Substitutions in a nanobody against a MazG catalytic core domain

The target is the NTP pyrophosphohydrolase MazG putative catalytic core domain-containing protein from Chloroflexota.

Target sequence: MEFQKMVHRAMDLRKKYDLKETELYGSSSTASQLAEGFASDVSNLIKFMQAEHGQRDIANSTDRIESQLAHCLWSVITISQMRGIDLERAFMESMDRLETHMMEADE

Starting nanobody, numbered sequentially along the chain: DVQLVESGGGSVQAGGSLRLSCAASGKTDGLGLMGWFRQAPGKEREGVAAGNSFTHGTYYADSVKGRFTVSLDNAENTVYLQMNSLKPEDTALYYCAATREEFVPYNDPEEYAYWGQGTQVTVSS

Structure prediction before any mutation:
Amino acid sequence: MEFQKMVHRAMDLRKKYDLKETELYGSSSTASQLAEGFASDVSNLIKFMQAEHGQRDIANSTDRIESQLAHCLWSVITISQMRGIDLERAFMESMDRLETHMMEADE
Amino acid sequence: DVQLVESGGGSVQAGGSLRLSCAASGKTDGLGLMGWFRQAPGKEREGVAAGNSFTHGTYYADSVKGRFTVSLDNAENTVYLQMNSLKPEDTALYYCAATREEFVPYNDPEEYAYWGQGTQVTVSS
């Protein structure tokens, strides 16, 4: 399963950073701290998109959108796993709820 | 080659707030840690706070935890230091610093290759 491979890869990397942070600083990042970083990732994504439309002057903004989206996904995966959330199930349930809202609006 | 320029320093009464900014320019790709040091007259330079741009980890000196917040804007290559509940003992020249290393002590000035000229923060009682 492609998604589970991405989850495995993301968590292997998170574990390596956790070990290094603990060695250097005595503790590793919490889910709350990762969420703060995720907010920063989203802000950067917005700025890169603004640069594509000429609203900001940021070099290589198109290429950086790809890497920034990948980093956002890493954050979402790591936070979900640290909180014991089955992310795939949660996503599918959220899509179901949105679809139901759309069908109710058509009634 | 990386150049760092600080701004946002000034004078404030105890209990007040200031926000420092540091913009990086030049070959900024691969900057791992960006952070803040300070030096008061007659004292050694000390690490204040830093952020890791790859992991989003943030690190603080015990004397500023809960009062200061470091944040990174990777899109603009800028690091910020929000300083709240300022005390007279926070009075110092504040330096921005950066390194391409991501696995070094945040508070070790010898690990940082790039430095700003500093911005003065003065907190009066």
């Amino acid at each position: 399963m492609e998604f589970q491979k991405m989850v495995h890869r993301a968590m292997d990397l998170r574990k390596k950073y956790d070990l290094k942070e603990t060695e250097l600083y005595g503790s590793s990042s919490t889910a709350s701290q990762l969420a703060e970083g995720f907010a920063s990732d989203v802000s950067n994504l917005i700025k890169f998109m603004q640069a594509e439309h000429g609203q900001r002057d940021i070099a290589n903004s198109t290429d950086r959108i790809e890497s920034q989206l990948a980093h956002c996904l890493w954050s979402v995966i790591t936070i979900s796993q640290m909180r014991g959330i089955d992310l795939e199930r949660a996503f599918m349930e959220s899509m179901d709820r949105l679809e139901t809202h759309m069908m109710e609006a058509d009634e | 080659d990386v150049q760092l320029v600080e701004s946002g320093g000034g004078s404030v009464q105890a209990g007040g707030s200031l926000r420092l900014s540091c913009a990086a320019s030049g070959k900024t790709d691969g900057l791992g840690l960006m952070g803040w040091f300070r030096q008061a007259p007659g004292k050694e330079r000390e690490g204040v706070a830093a952020g890791n741009s790859f992991t989003h980890g943030t690190y603080y000196a015990d004397s500023v935890k809960g009062r200061f917040t470091v944040s990174l804007d990777n899109a603009e290559n800028t690091v910020y230091l929000q300083m709240n509940s300022l005390k007279p003992e926070d009075t110092a020249l504040y330096y921005c610093a950066a390194t391409r290393e991501e696995f070094v002590p945040y508070n070790d000035p010898e690990e940082y290759a790039y430095w700003g000229q500093g911005t003065q923060v003065t907190v009066s009682s």

All structures and changes in binding described here come from computation, not measurement.

The first variant carries Thr55Leu in the binder's CDR2, and the modelled interaction gets weaker. Leucine replaces a small hydroxyl-bearing side chain with a larger, nonpolar one. Neither the starting design nor the variant can be placed reliably on the target, so contacts cannot explain the difference. The starting sequence remains the working design.

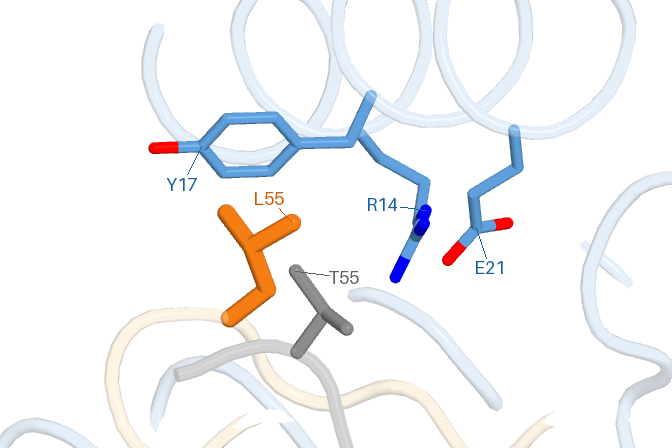
Thr55Leu near target Arg14, Tyr17 and Glu21, with the old side chain gray, the new one orange and target residues blue. These views use one predicted model apiece and draw its polar contacts as dashes; the text follows the consensus of the predictions, so the two can differ.

Ser53Thr/Pro105Met gives a predicted gain and becomes the working design. The nanobody now has a credible position on the target, in which Met105 of CDR3 lies against the target's Leu24 and Tyr25, while Thr53 of CDR2 makes no consistent contact. A flexible, nonpolar methionine plausibly suits these hydrophobic neighbors, and removing proline also frees the backbone. Still, the substitutions arrive together, so neither can take the credit alone.

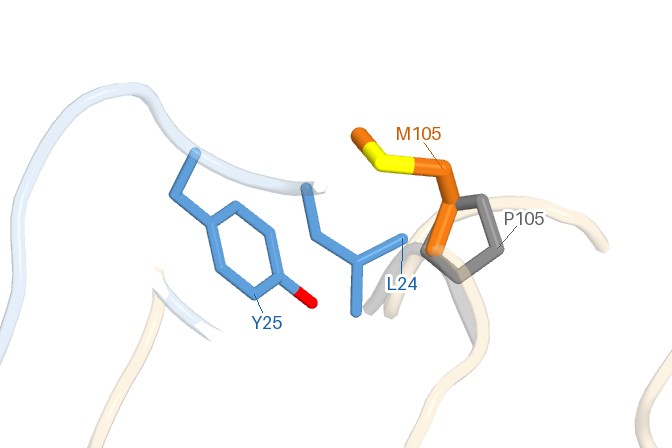
Pro105Met beside target Leu24 and Tyr25.

With Phe54Leu/Phe103Tyr, predicted affinity falls. In the working design, the binder's Phe54 hydrogen-bonds through its backbone to target His71, and its Phe103 rests against target Tyr17, Lys20 and Leu24. The variant has no dependable binding arrangement. Leucine could in principle keep a backbone bond, but losing one ring or adding a hydroxyl to the other may disturb the fit. The pair is dropped.

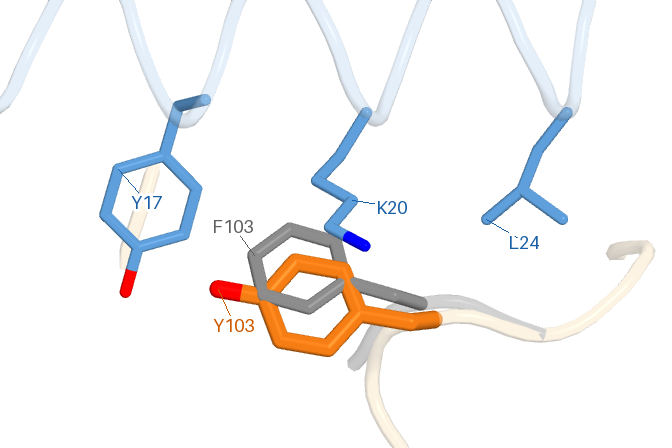
Phe103Tyr among target Tyr17, Lys20 and Leu24.

Thr55Ser leaves the modelled interaction essentially unchanged. Serine sits against target Tyr17 as threonine does, suggesting that the methyl group contributes little here. Elsewhere, the binder's His56 gains contact with target His71, and its Tyr59 packs against and hydrogen-bonds to target Glu21. These additions bring no net predicted benefit, and the working design keeps threonine.

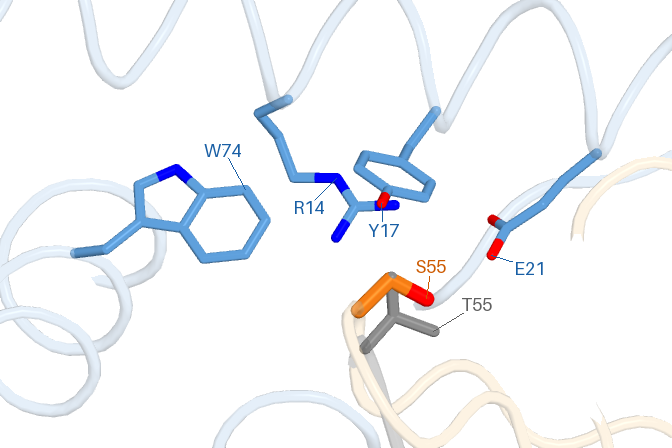
Thr55Ser near target Arg14, Tyr17, Glu21 and Trp74.

Thr53Ser/Glu102Ile/Asp108Asn is computed to be unfavorable and is set aside. Of the three binder residues, only Glu102 in CDR3 has a steady contact, both packing against target Tyr17 and hydrogen-bonding to it. Isoleucine has no side-chain group that could make this bond. That is a reasonable suspect, although the variant's placement is uncertain and the other two substitutions could affect loop shape.

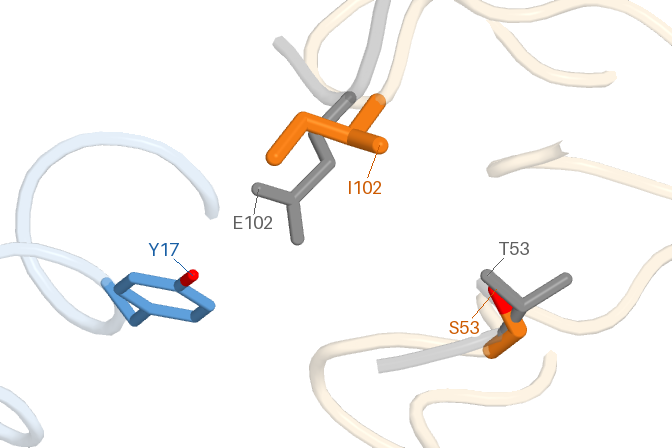
Glu102Ile and Thr53Ser, shown with target Tyr17.

Asn52Ser/Tyr59Gly, both in CDR2, is inferior by the score and is not kept. Beforehand, the binder's Tyr59 leans on target Tyr25 and its Asn52 has no stable partner on the target. Afterward, the model cannot settle the complex. One substitution shortens a polar side chain and the other removes a ring, and this comparison alone cannot say which matters.

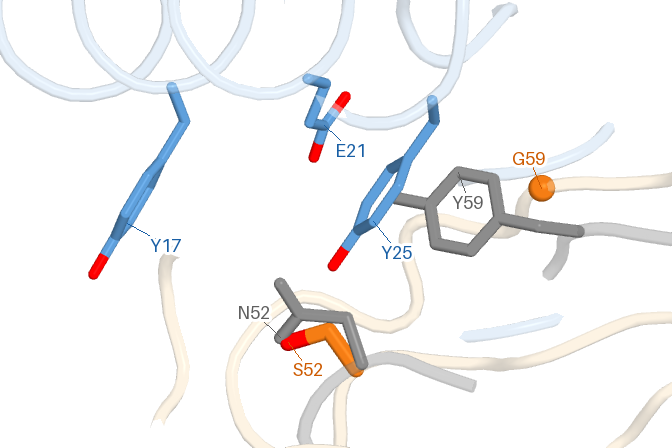
Tyr59Gly and Asn52Ser near target Tyr17, Glu21 and Tyr25.

Phe103Gln produces a predicted loss, so phenylalanine stays. Its ring lies against the target's Tyr17, Lys20 and Leu24, whereas the glutamine variant has no reliable placement. Because this is a single substitution, the result belongs to position 103. An aromatic ring, a leucine and the hydrocarbon stem of a lysine can form a nonpolar surface, which a polar amide probably covers poorly.

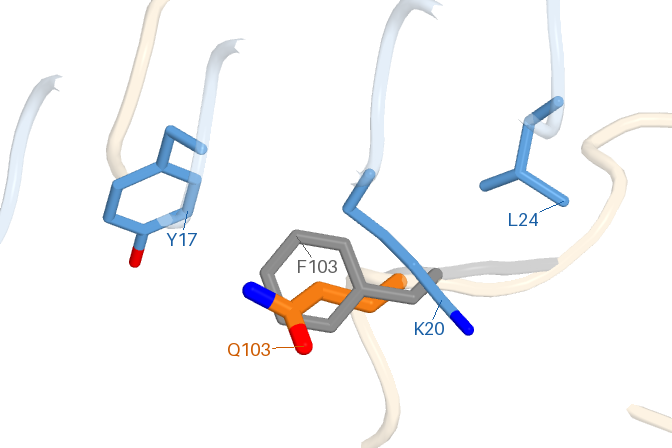
Phe103Gln among target Tyr17, Lys20 and Leu24.

For Asn52Pro/Thr55Ile/Tyr59Glu, the modelled interaction gets much weaker, and the variant is discarded. The binder's Thr55 and Tyr59 previously touch target Tyr17 and Tyr25, respectively, but no contacts can be trusted after the change. Proline may distort CDR2, isoleucine adds bulk at 55, and glutamate brings negative charge near target Glu21. Any of these could contribute.

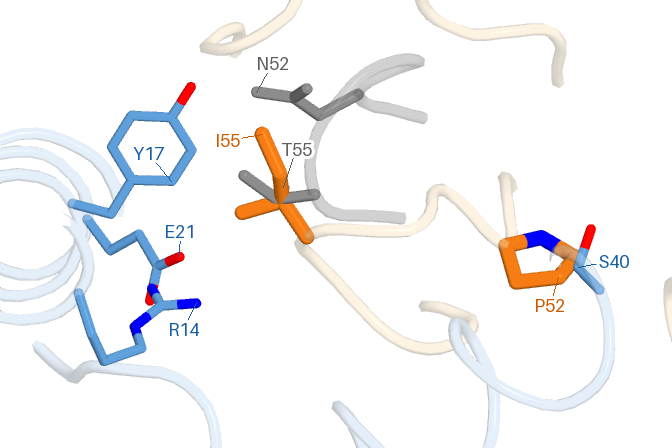
Thr55Ile and Asn52Pro near target Arg14, Tyr17, Glu21 and Ser40.

Predicted affinity drops sharply with Tyr59Trp/Glu102Met/Phe103Asp, leaving the working design as it is. The variant, which has no clear binding position, enlarges the ring next to target Tyr25 and removes the carboxylate that bonds to target Tyr17. It also puts a charge where the binder's Phe103 covers nonpolar surface. Burying aspartate there would be costly, in keeping with the glutamine result, though its share of the loss is unknown.

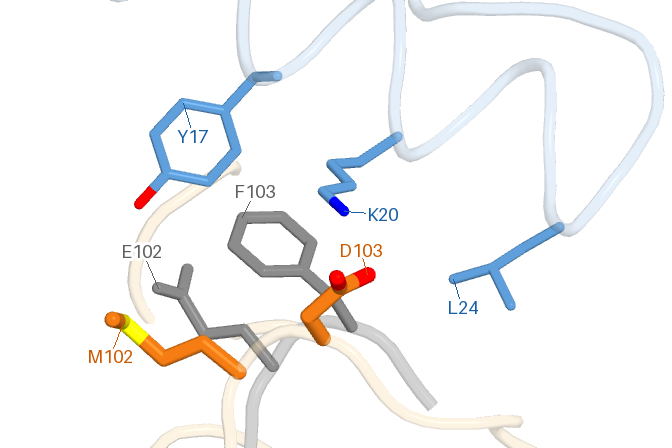
Phe103Asp and Glu102Met with target Tyr17, Lys20 and Leu24, the variant overlaid on the working design's pose.

Glu102Lys/Phe103Leu/Tyr106Asp brings a large predicted loss and is not carried forward. All three CDR3 residues touch the target in the working design, including Tyr106, which packs against target Tyr25 and bonds to it through the backbone. The variant cannot be positioned with confidence. It removes two rings and reverses the charge at 102, near target Lys20, so both packing and electrostatics may suffer.

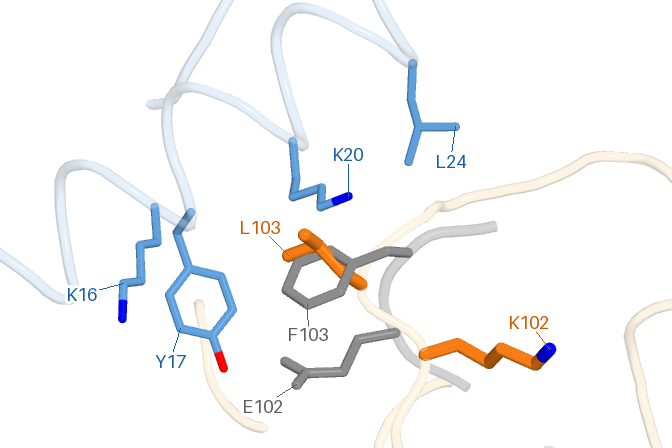
Phe103Leu and Glu102Lys with target Lys16, Tyr17, Lys20 and Leu24, the variant superimposed on the working design's pose.

Glu102Ser/Val104Trp is computed to be strongly unfavorable and is dropped. In the working design, the binder's Val104 uses its backbone to hydrogen-bond to target Tyr25, while the variant's contacts are unresolved. Tryptophan may be too bulky to preserve that loop geometry, and serine may be too short to reach target Tyr17 as Glu102 does.

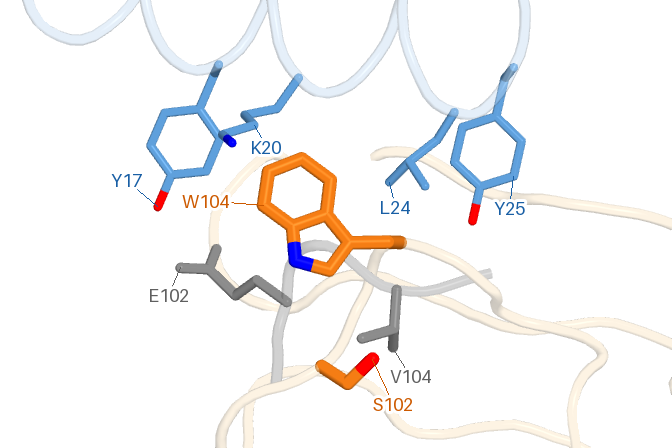
Val104Trp and Glu102Ser with target Tyr17, Lys20, Leu24 and Tyr25, the variant placed in the working design's pose.

Tyr59Arg/Phe103Tyr weakens the modelled interaction, and the working design is retained. The substitutions alter the binder's contacts with target Tyr25 and with the Tyr17, Lys20 and Leu24 patch, and no convincing arrangement replaces them. Tyrosine at 103 has now appeared in two losing variants. This hints that its hydroxyl is unwelcome, but each time another substitution accompanies it.

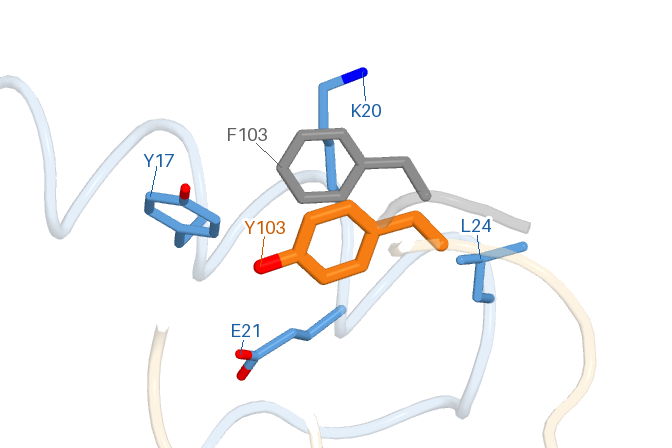
Phe103Tyr near target Tyr17, Lys20, Glu21 and Leu24.

His56Gly/Met105Trp lowers predicted affinity and is also set aside. The binder's His56, in CDR2, lies against target Gly37 and Asp41 and hydrogen-bonds to the latter, a role glycine cannot fill. Tryptophan may also adapt less readily than methionine to target Leu24 and Tyr25. With the variant's placement in doubt, both explanations remain inferences.

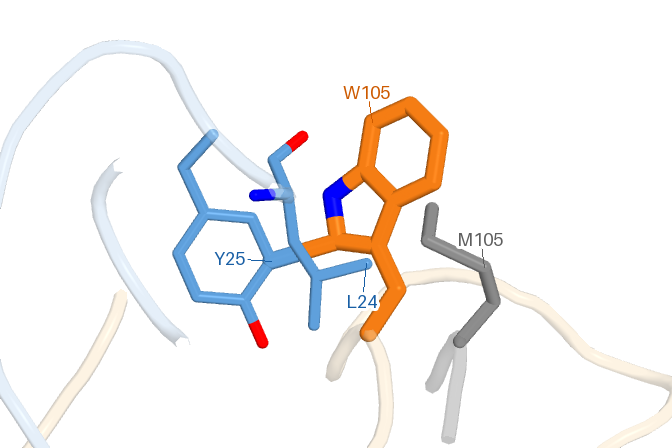
Met105Trp beside target Leu24 and Tyr25.

Tyr59Gly on its own gives a large predicted gain and becomes the working design. Where tyrosine packs against target Tyr25, glycine only grazes it, but other binder residues take over: Leu33 of CDR1 and Asn52 now pack against Tyr25, and Asn52 also hydrogen-bonds to it. In exchange, Met105 loses its packing with Tyr25, Val104 its backbone bond to that residue, and His56 its packing with target Asp41. The likely reading is that removing the bulky ring lets Tyr25 settle into a better position.

This also clarifies Asn52Ser/Tyr59Gly, which differs from this variant only at position 52. With glycine at 59, asparagine is clearly preferred to serine, probably because it can reach target Tyr25. A residue with no contacts in one design can become important in the next.

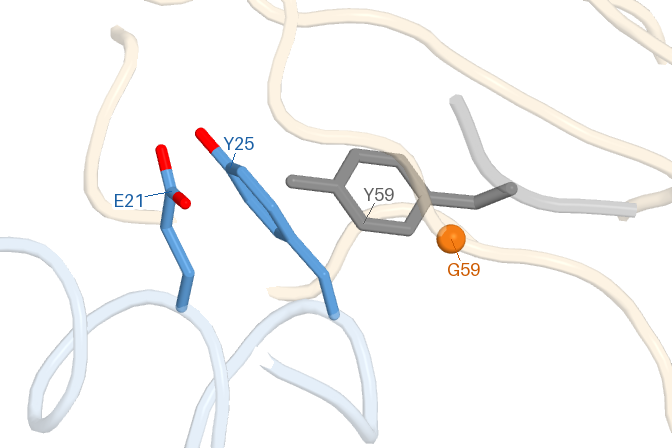
Tyr59Gly near target Glu21 and Tyr25.

Leu33Val/Thr55Glu/Phe103Val is far inferior by the score, and the new working design stands. In that design, the binder's Thr55 packs against target Tyr17 and Trp74 and hydrogen-bonds to target Glu21, so glutamate there would bring like charges together. The two valines shorten the side chains that meet target Tyr25 and the patch around Leu24. These are plausible costs, but the variant yields no trustworthy contacts to check them against.

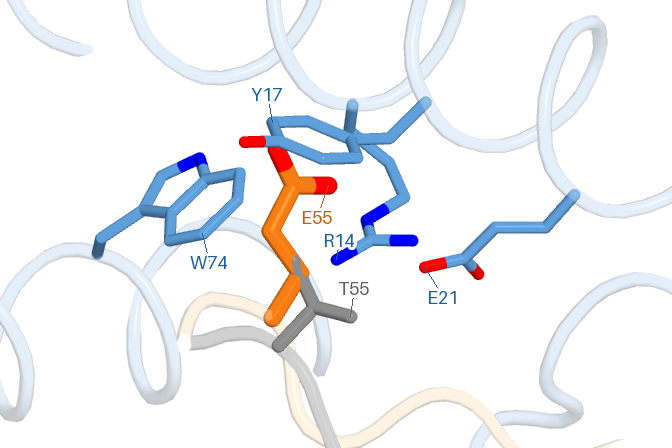
Thr55Glu with target Arg14, Tyr17, Glu21 and Trp74, the variant overlaid on the working design's pose.

With Gly57Asp/Phe103Leu/Tyr106Phe, predicted affinity falls steeply, and none of the three is kept. The binder's Gly57, in CDR2, only brushes target Glu21, Tyr25 and Ser29, so aspartate may add crowding and charge repulsion. Leucine again removes the ring at 103. Phenylalanine at 106 could in principle preserve both the packing with target Tyr25 and the backbone bond to target Leu24, but the complex is too uncertain to tell.

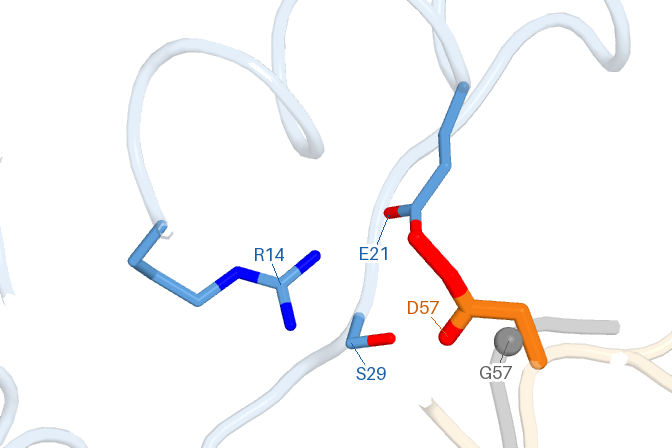
Gly57Asp near target Arg14, Glu21 and Ser29.

Phe103Trp/Tyr106Asp makes the modelled interaction much weaker and is discarded. Tryptophan keeps an aromatic side chain for target Tyr17, Lys20 and Leu24, though a larger one, while aspartate replaces the ring that lies against target Tyr25. No well-defined complex emerges. Both variants containing Tyr106Asp show large predicted losses, yet both also change Phe103, so the effects cannot be separated.

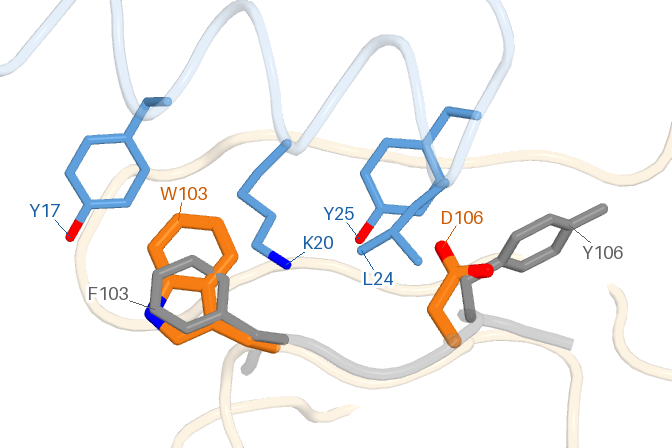
Phe103Trp and Tyr106Asp with target Tyr17, Lys20, Leu24 and Tyr25.

Thr55Ser/Thr99Val/Glu102Gln raises predicted affinity and becomes the working design. The binder's Ser55 keeps the packing with target Tyr17 and the hydrogen bond to target Glu21, but no longer meets Trp74. Gln102 reproduces glutamate's contacts, packing against and bonding to Tyr17 while its backbone bonds to target Tyr25, so a negative charge appears unnecessary. Val99 in CDR3, like the threonine before it, has no steady target contact. The binder's His56 gains a hydrogen bond to the backbone of target Gly37. These small differences do not identify the source of the gain, and Thr55Ser alone was neutral in an earlier background.

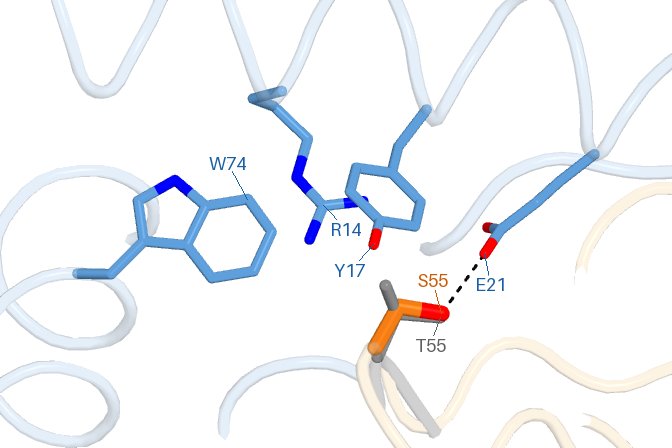
Thr55Ser near target Arg14, Tyr17, Glu21 and Trp74.

This variant is the best design overall, with Ser53Thr/Thr55Ser/Tyr59Gly/Thr99Val/Glu102Gln/Pro105Met relative to the start. Its predicted binding is far stronger than that of the starting nanobody, although confidence in the interface is only moderate.

Final sequence: DVQLVESGGGSVQAGGSLRLSCAASGKTDGLGLMGWFRQAPGKEREGVAAGNTFSHGTGYADSVKGRFTVSLDNAENTVYLQMNSLKPEDTALYYCAAVREQFVMYNDPEEYAYWGQGTQVTVSS

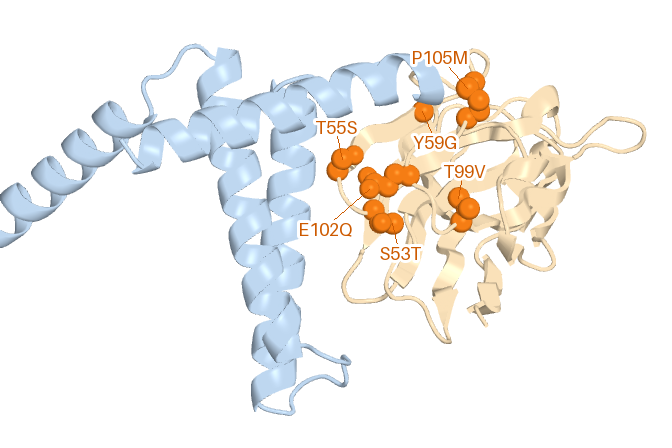
The whole final complex, with the target pale blue, the binder pale orange and side chains that differ from the start as orange spheres.

The predictions favor a binder that covers the helical target surface formed by Tyr17, Lys20, Glu21, Leu24 and Tyr25. In CDR3, that means phenylalanine at 103, where every variant with a replacement fares worse, and a long polar side chain such as glutamine at 102 to bond with target Tyr17. Methionine at 105 and tyrosine at 106 supply packing against target Leu24 and Tyr25. Around Tyr25, the models prefer the binder's Leu33 and Asn52, with glycine at 59 to leave room. Position 55 suits a small hydroxyl-bearing residue that can bond to target Glu21, and His56 supplies hydrogen bonds to target Gly37 and Asp41.

The modelled interface also includes a backbone bond from the binder's Phe54 to target His71, and a framework stretch that no variant probes. There, Leu72, Asn74 and Ala75 make backbone bonds to target Ser40, Arg64 and Asn44, respectively, while Asp73 and Glu76 form salt bridges with target Lys47 and Arg56.

The predictions argue most directly against glutamine at 103, leucine at 55, and serine at 52 once 59 is glycine. More tentatively, since the evidence comes from combined substitutions, they disfavor acidic residues at 55, 57, 59, 103 and 106, tryptophan at 103 through 105, and side chains at 102 that cannot keep the hydrogen bond to target Tyr17.